Fitting a minibinder to ribosomal protein uL4

The surface this binder covers is a patch of helices bordered by a loop, where exposed valines, leucines and a tryptophan lie among charged and polar side chains. It belongs to large ribosomal subunit protein uL4 from Onion yellows phytoplasma.

Target sequence: MPKINILNQQGDFVSEKVLATTVFDIKPNQQVLYDVVNAQRAAMRQGTHATKTRALVAGGGKKPWRQKGTGRARHGSIRSPLWRGGGVTFGPSPRDYSVKVNQKVRSLALKSALSLQAKNNQLVVVDNINLATHKTKDFQQMLQKLNITSKSLIVVTQMTEQLALASRNLSYITLETASHASVYQILNCKQLVLTAAAVNYFEEVLK

Starting minibinder, 74 residues: DEDEVTEEDLEEYRENMASEIAYIYLVDEEGVDPDDEELLAEKIEKILDGNYEKVAEKYPEYKEFFEYVASARQ

Predicted structure:
Amino acid sequence: MPKINILNQQGDFVSEKVLATTVFDIKPNQQVLYDVVNAQRAAMRQGTHATKTRALVAGGGKKPWRQKGTGRARHGSIRSPLWRGGGVTFGPSPRDYSVKVNQKVRSLALKSALSLQAKNNQLVVVDNINLATHKTKDFQQMLQKLNITSKSLIVVTQMTEQLALASRNLSYITLETASHASVYQILNCKQLVLTAAAVNYFEEVLK
Amino acid sequence: DEDEVTEEDLEEYRENMASEIAYIYLVDEEGVDPDDEELLAEKIEKILDGNYEKVAEKYPEYKEFFEYVASARQ
């Protein structure tokens, strides 16, 4: 059973948490990680002027076109009598099935990434991150107390204005909500910092 | 929780991602009308069947996806 210390903003031990093995202690699937990371990197490189395109590549977006299947052994695709348009009414369309498969693959990639960071002792859990001010200096002092000195992804469940402003000018810090944190971001950091609420979010959503 | 990601699931994921990138390339680089769904579908299928050199040159991080997809379609 993987265990981790929960720290407070002063870097003091608060409690110990047993992490869900299905989320933080699986055998990483390297091919799934590789494929998902490459897809996410491509989305980041295409820039801002392709906004519709970025939404599609970010995964599971609704496609504006009818996708044909593989063209041979694949049933339930566009070529299936059950799917053919016109007078046939059935369950989920091929697009709906594709979205479910994409989500399944991305979920395994996310569990794999979280499990890698936990195994490599790169995971830091903080009970809560609550800044009274938006001053970057105050935020840096908190990070120093937590020994967060390397390229880090900080994941919270609710973004506050103070935290967003305080972190904006720190180039080694990426701040995200748990619902938006990507596999690429989790793997591309040297320290993964989760609030206790973010841990609970991942355990609930990926369990 | 889903039991497992199967090899068929991963093949479908790769095809979905390759299709999305082929779409992006056709609209953004070749200027294909995004409302012309039949033309887009036809061109995407040719790219997935192996005609992906220009797409992979523009988006090199997807080259292995196009290789996997084209090979699976052989």
């Amino acid at each position: 059973m993987p265990k981790i210390n929960i720290l407070n903003q002063q870097g003091d031990f608060v409690s110990e948490k047993v992490l869900a093995t299905t989320v933080f202690d699986i055998k990483p699937n390297q091919q799934v990680l590789y494929d998902v990371v490459n897809a996410q990197r491509a989305a980041m490189r295409q820039g801002t002027h392709a906004t519709k395109t970025r939404a599609l590549v970010a995964g599971g977006g609704k496609k504006p076109w009818r996708q044909k299947g593989t063209g041979r052994a694949r049933h339930g695709s566009i070529r299936s009598p059950l799917w053919r348009g016109g007078g046939v009414t059935f369950g989920p369309s091929p697009r709906d099935y594709s979205v479910k498969v994409n989500q399944k693959v991305r979920s395994l990639a996310l569990k794999s990434a979280l499990s890698l960071q936990a195994k490599n002792n790169q995971l830091v859990v903080v009970d809560n991150i609550n800044l009274a001010t938006h001053k970057t200096k105050d935020f840096q002092q908190m990070l120093q107390k937590l020994n967060i000195t390397s390229k880090s992804l900080i994941v919270v469940t609710q973004m506050t204005e103070q935290l967003a402003l305080a972190s904006r000018n720190l180039s080694y810090i990426t701040l995200e909500t748990a619902s938006h944190a990507s596999v690429y971001q989790i793997l591309n950091c040297k320290q993964l910092v989760l609030t206790a609420a973010a841990v609970n979010y991942f355990e609930e959503v990926l369990k | 929780d889903e039991d497992e990601v199967t090899e068929e699931d991963l093949e479908e994921y790769r095809e979905n991602m390759a299709s999305e990138i082929a779409y992006i390339y056709l609209v953004d680089e070749e200027g294909v009308d995004p409302d012309d769904e039949e033309l887009l579908a036809e061109k995407i299928e040719k790219i997935l069947d192996g005609n992906y050199e220009k797409v992979a040159e523009k988006y090199p991080e997807y080259k292995e996806f196009f290789e996997y997809v084209a090979s699976a379609r052989q």

The binder lays helix 1 across this patch, with further contacts from helices 2 and 4 and its loops. Every structure and binding outcome here comes from computation, not measurement. Each trial edits the incumbent, the best design so far, and is compared with it.

1. Q: What does S19H do in helix 1? A: Predicted affinity stays about level, so the starting design remains the incumbent. Serine only grazes the target's K63, W65 and Q67, whereas histidine rests on target P92 and hydrogen bonds to its backbone. The binder shifts and loses packing elsewhere, which may cancel the gain.

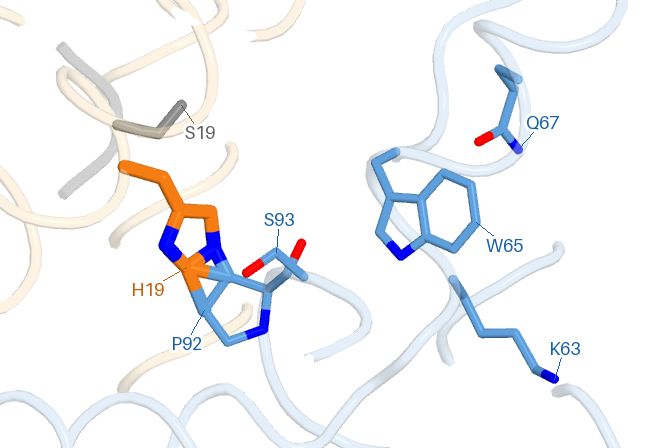
S19H, with the old side chain gray, the new one orange, and target residues K63, W65, Q67 and P92 blue. Only one of the repeated predictions is pictured each time, with dashes for its possible hydrogen bonds; some don't hold up in repeat predictions, and the text doesn't count them.

2. Q: How does Y23W fare, a turn further along? A: Predicted binding is about the same, and tyrosine stays. It lies against the target's L56, P64 and W65. In a shifted pose, the larger tryptophan meets target A55 and P64 and hydrogen bonds to the P64 backbone, apparently an even trade.

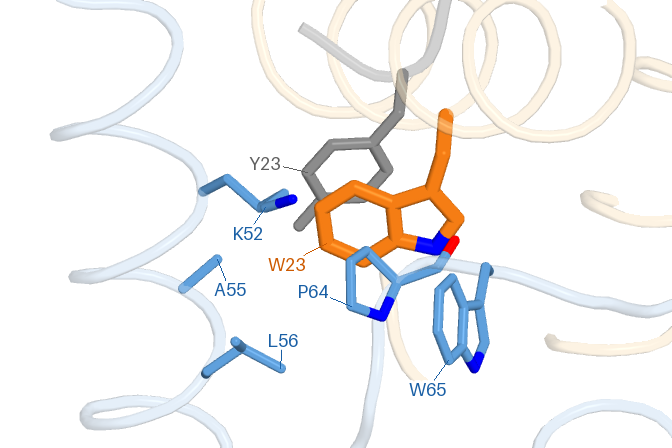
Y23W beside target residues A55, L56, P64 and W65.

3. Q: What comes of Y13F/N16Y/E20D, all in helix 1? A: The design is predicted to bind far more weakly and is dropped. In the incumbent, Y13 sits against the target's D35, V36, N102 and V105, N16 hydrogen bonds to target Q67 and N102, and E20 reaches the backbone of target V57. The edits remove a hydroxyl, add a bulky ring and shorten an acid. The variant cannot be placed reliably, and no single edit can be blamed.

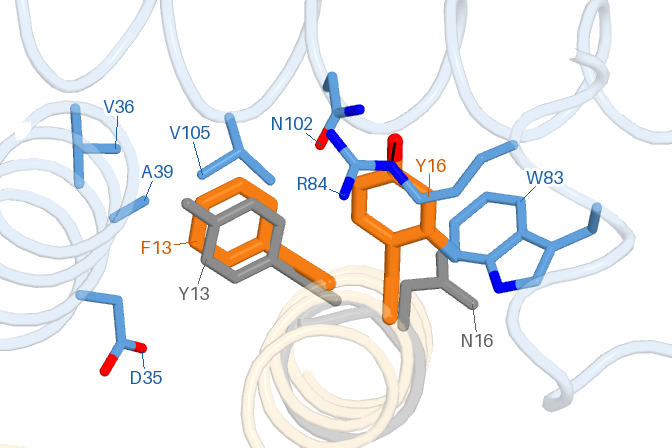
Y13F and N16Y with target residues D35, V36, W83, N102 and V105.

4. Q: What about I24M in helix 1? A: Predicted affinity hardly moves, and the edit is not kept. Isoleucine contacts the target's Q46 and T53; the longer, flexible methionine keeps Q46 and exchanges T53 for A50 and R54. Binder E61 loses its salt bridge to target R45, possibly offsetting the new packing.

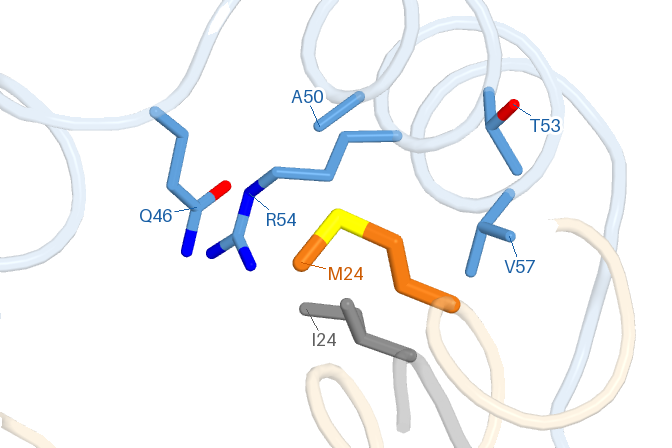
I24M among target residues Q46, A50, T53 and R54.

5. Q: And I24L at the same position? A: This is a comparable predicted binder, so isoleucine stays. Leucine retains the contact with target T53 but not Q46. Together with methionine, it suggests that this spot accepts several hydrophobic shapes.

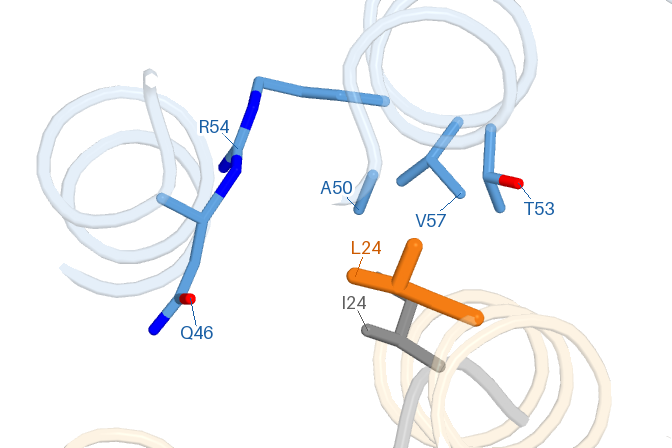
I24L near target residues Q46, A50, T53 and R54.

6. Q: What follows from N16E in helix 1? A: Predicted affinity falls sharply, and the incumbent stands. Asparagine hydrogen bonds to the target's Q67 and N102, while glutamate is longer, charged and lacks the amide's hydrogen bond donor. That may matter in this particular design, but there is no dependable pose to confirm it.

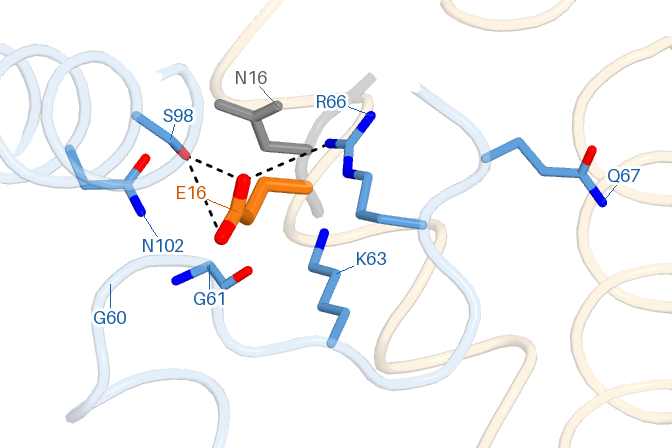
N16E with target residues K63, Q67, S98 and N102.

7. Q: Does E2D, near the binder's N terminus, make a difference? A: It is computed to be roughly neutral and is not adopted. Neither acid holds a steady contact with the target. The pose shifts and adds salt bridges, including binder D3 to target K111, without a net benefit.

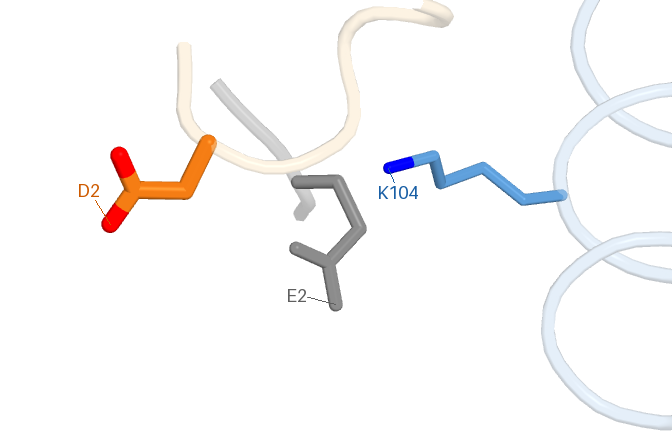
E2D and target residue K104.

8. Q: How does E15R/N16E/I24M play out in helix 1? A: It gives a poorer predicted binder and is discarded. Binder E15 originally just brushes the target's Q67 to T70 stretch, while N16 supplies hydrogen bonds and I24 packing. No trustworthy pose emerges for the variant. The earlier single edits make N16E a likelier cause than I24M, but the charge reversal at position 15 is not isolated.

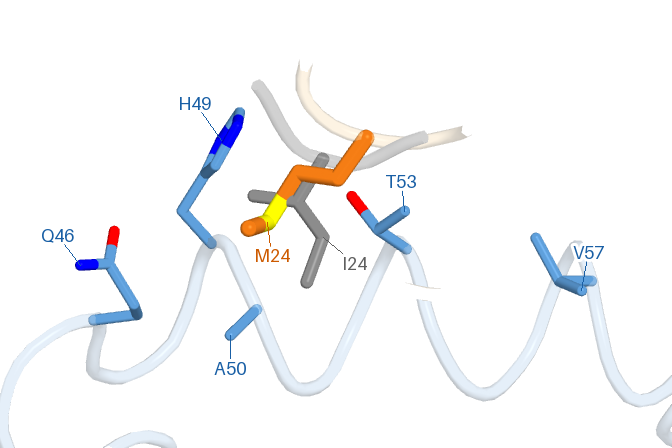
I24M alongside target residues Q46, H49, A50 and T53.

9. Q: What happens with M17K/I21M/Y23F in the same helix? A: The design is predicted to bind more tightly and becomes the incumbent. Lysine preserves methionine's contact with target A39. Binder I21 only skims target A42, but M21 settles against Q46. Binder F23, without tyrosine's hydroxyl, keeps the target's L56 and W65 and swaps P64 for T53 and V57. Better nonpolar packing is a plausible reason, although the pose also shifts and the edits cannot be credited separately.

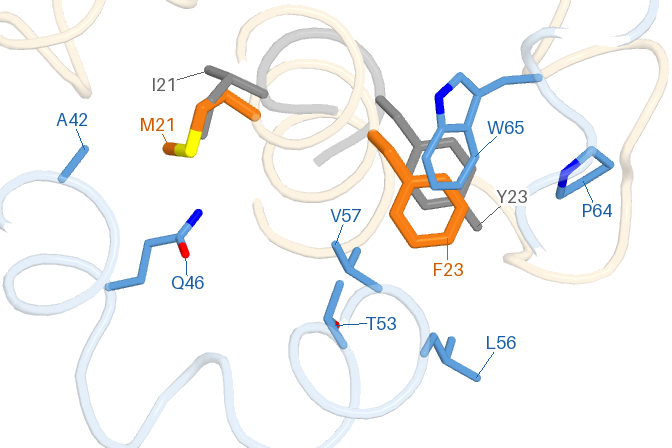
Y23F and I21M with target residues A42, Q46, T53, L56, V57 and W65.

10. Q: What is the effect of E11Q in helix 1? A: Predicted affinity rises slightly, and the edit is carried forward. It removes a negative charge, but neither side chain has a lasting target contact. Binder E61 gains packing on target A42 while binder D9 loses its hold on target Y97 and V101, so the contacts offer no clear explanation.

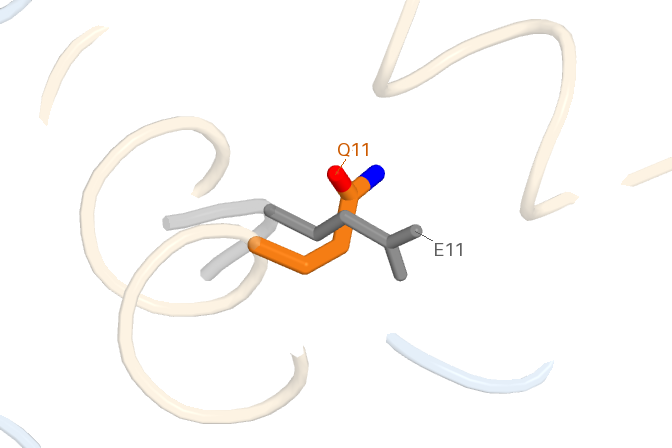
E11Q, with no target residue near enough to draw.

11. Q: How does L39E in helix 2 turn out? A: Predicted binding is essentially unchanged, and leucine stays. Neither it nor the charged glutamate engages the target steadily. The binder shifts, its E8 gaining a salt bridge to target R84 and its L10 leaving target V32.

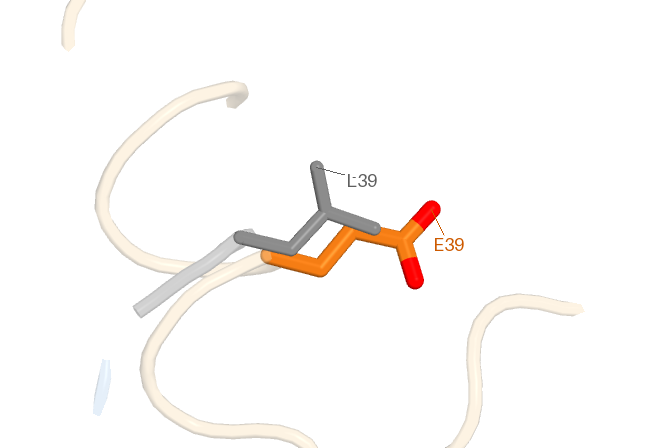
L39E, with no target residue in drawing range.

12. Q: What does D28Q do in helix 1? A: The edit is computed to be unfavorable and is left behind. Aspartate nestles against the target's H49 and T53 and hydrogen bonds to both. Glutamine, in a shifted pose, keeps the T53 bond and touches A50 but loses H49. The short acid seems to fit this polar spot better than the longer, neutral amide.

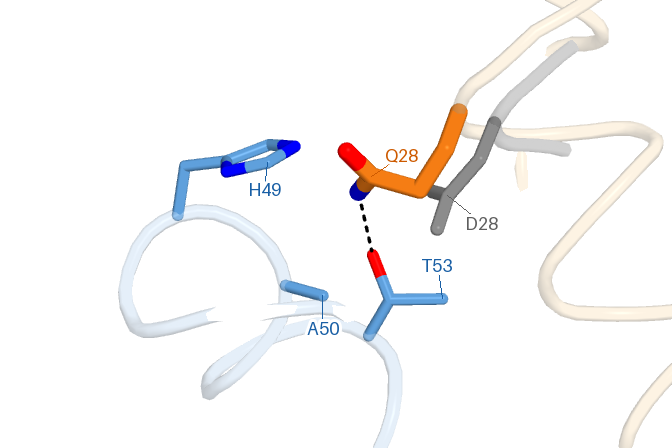
D28Q next to target residues H49, A50 and T53.

13. Q: Where does N16F in helix 1 lead? A: Predicted affinity falls, so asparagine remains. In this incumbent it hydrogen bonds to the target's S98 and N102. Phenylalanine presses on target P64 and S98 as the binder moves, but its ring cannot replace those bonds, which may account for the loss.

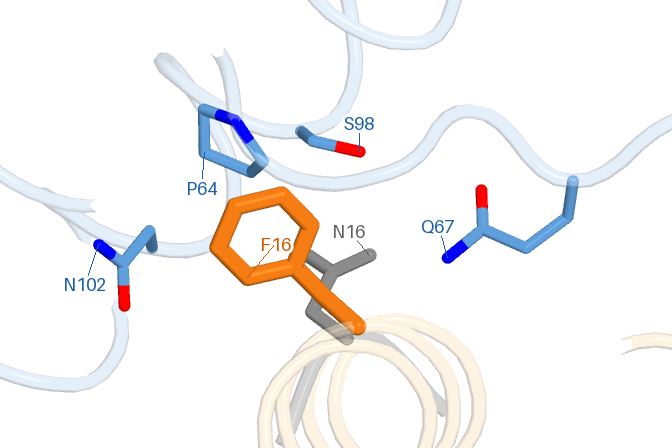
N16F among target residues P64, Q67, S98 and N102.

14. Q: What about A72L in helix 4? A: The result is a better predicted binder and the new incumbent. Neither alanine nor the larger leucine contacts the target consistently, so the effect is presumably indirect. Elsewhere, binder D35 gains a salt bridge to target K62, and binder V5 and Y59 meet target V32 and Q46, respectively. The contacts do not reveal how leucine brings this about.

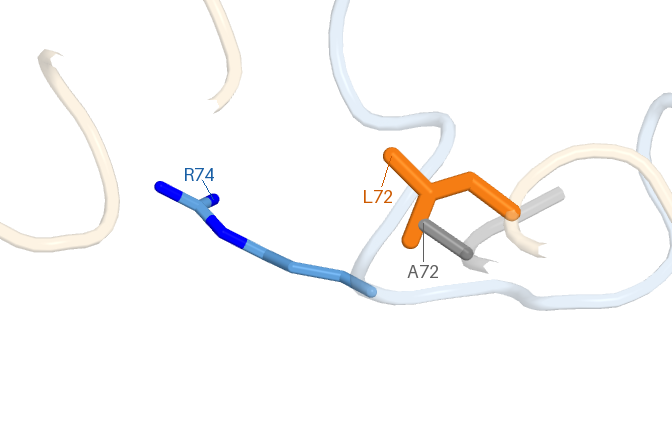
A72L and target residue R74.

15. Q: What comes of E12T/N16L/P34Y, spanning helix 1 and the following loop? A: The design is predicted to bind more weakly and is set aside. Threonine keeps the packing on target Y97 and V101 but loses glutamate's salt bridge to R72. Leucine gives up the hydrogen bond to target N102 and lies against P81 and W83. Tyrosine retains proline's contact with target L56 and adds I78 and R79. Lost polar contacts may outweigh the new packing in this shifted pose, though no edit is isolated.

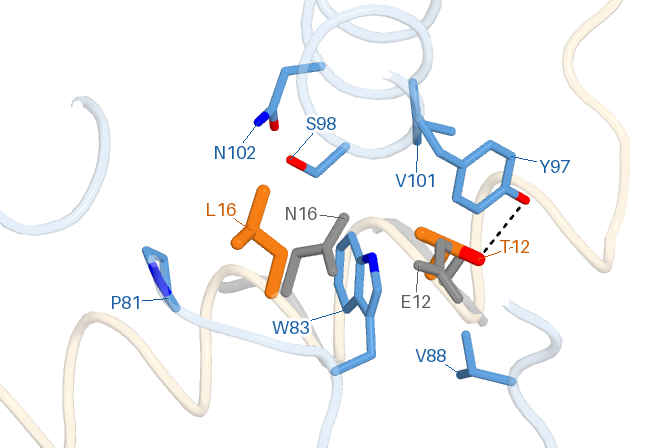
E12T and N16L with target residues P81, W83, Y97, V101 and N102.

16. Q: How does N16E behave on the present incumbent? A: Predicted affinity holds about steady, and asparagine is retained. The pose shifts, with glutamate hydrogen bonding to target S98 in place of asparagine's bond to N102, and binder E12 forming a salt bridge with target K68. These contacts may compensate. The contrast with trial 6 suggests that the cost of an edit depends on the surrounding design.

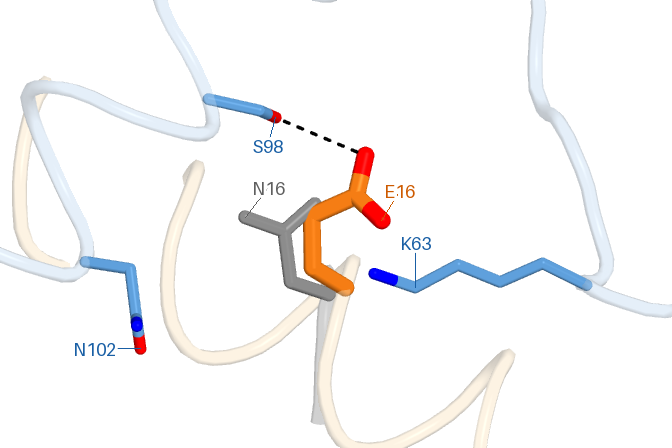
N16E beside target residues K63, S98 and N102.

The best design overall comes from trial 14 and carries E11Q/M17K/I21M/Y23F/A72L. It is predicted to bind far more tightly than the start, with moderate confidence in the modelled interface.

Final sequence: DEDEVTEEDLQEYRENKASEMAFIYLVDEEGVDPDDEELLAEKIEKILDGNYEKVAEKYPEYKEFFEYVASLRQ

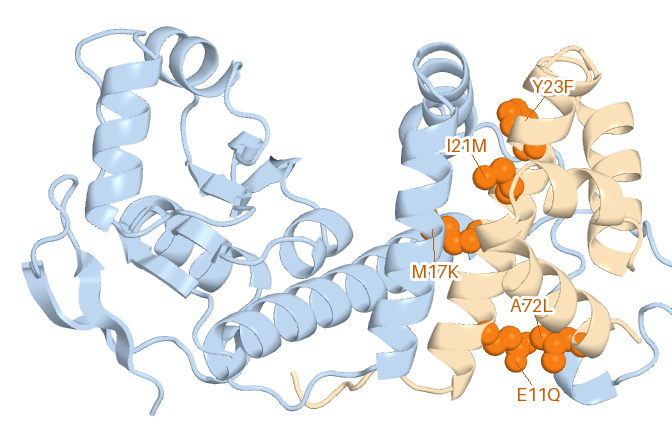
The final complex, with the target pale blue, the binder pale orange and side chains that differ from the start as orange spheres.

The predictions favor a binder whose helix 1 combines nonpolar packing with well-placed polar groups. Aromatic Y13 covers the target's V36, N102 and V105, while F23 and a hydrophobic residue at 24 lie around target T53. K17, M21 and F23 are favored as a set. The preferred polar groups are a small amide at 16, bonding to target N102, and a short acid at 28, bonding to target T53.

Around this core, the model puts binder V5 on target V105 and L108, binder I44 on target W65, and the binder's Y62 and F65 rings on target A39. Binder acids D9, E12 and E61 pair with the target's K104, R72 and R45, and binder R14 with target D35, though none of these is tested alone. Away from direct contact, the predictions favor leucine at 72 and, slightly, glutamine at 11.

The predictions argue against glutamine at 28 and bulky hydrophobic residues at 16, where glutamate is also risky depending on the background. They give little reason to pursue new contacts that come at the expense of established ones.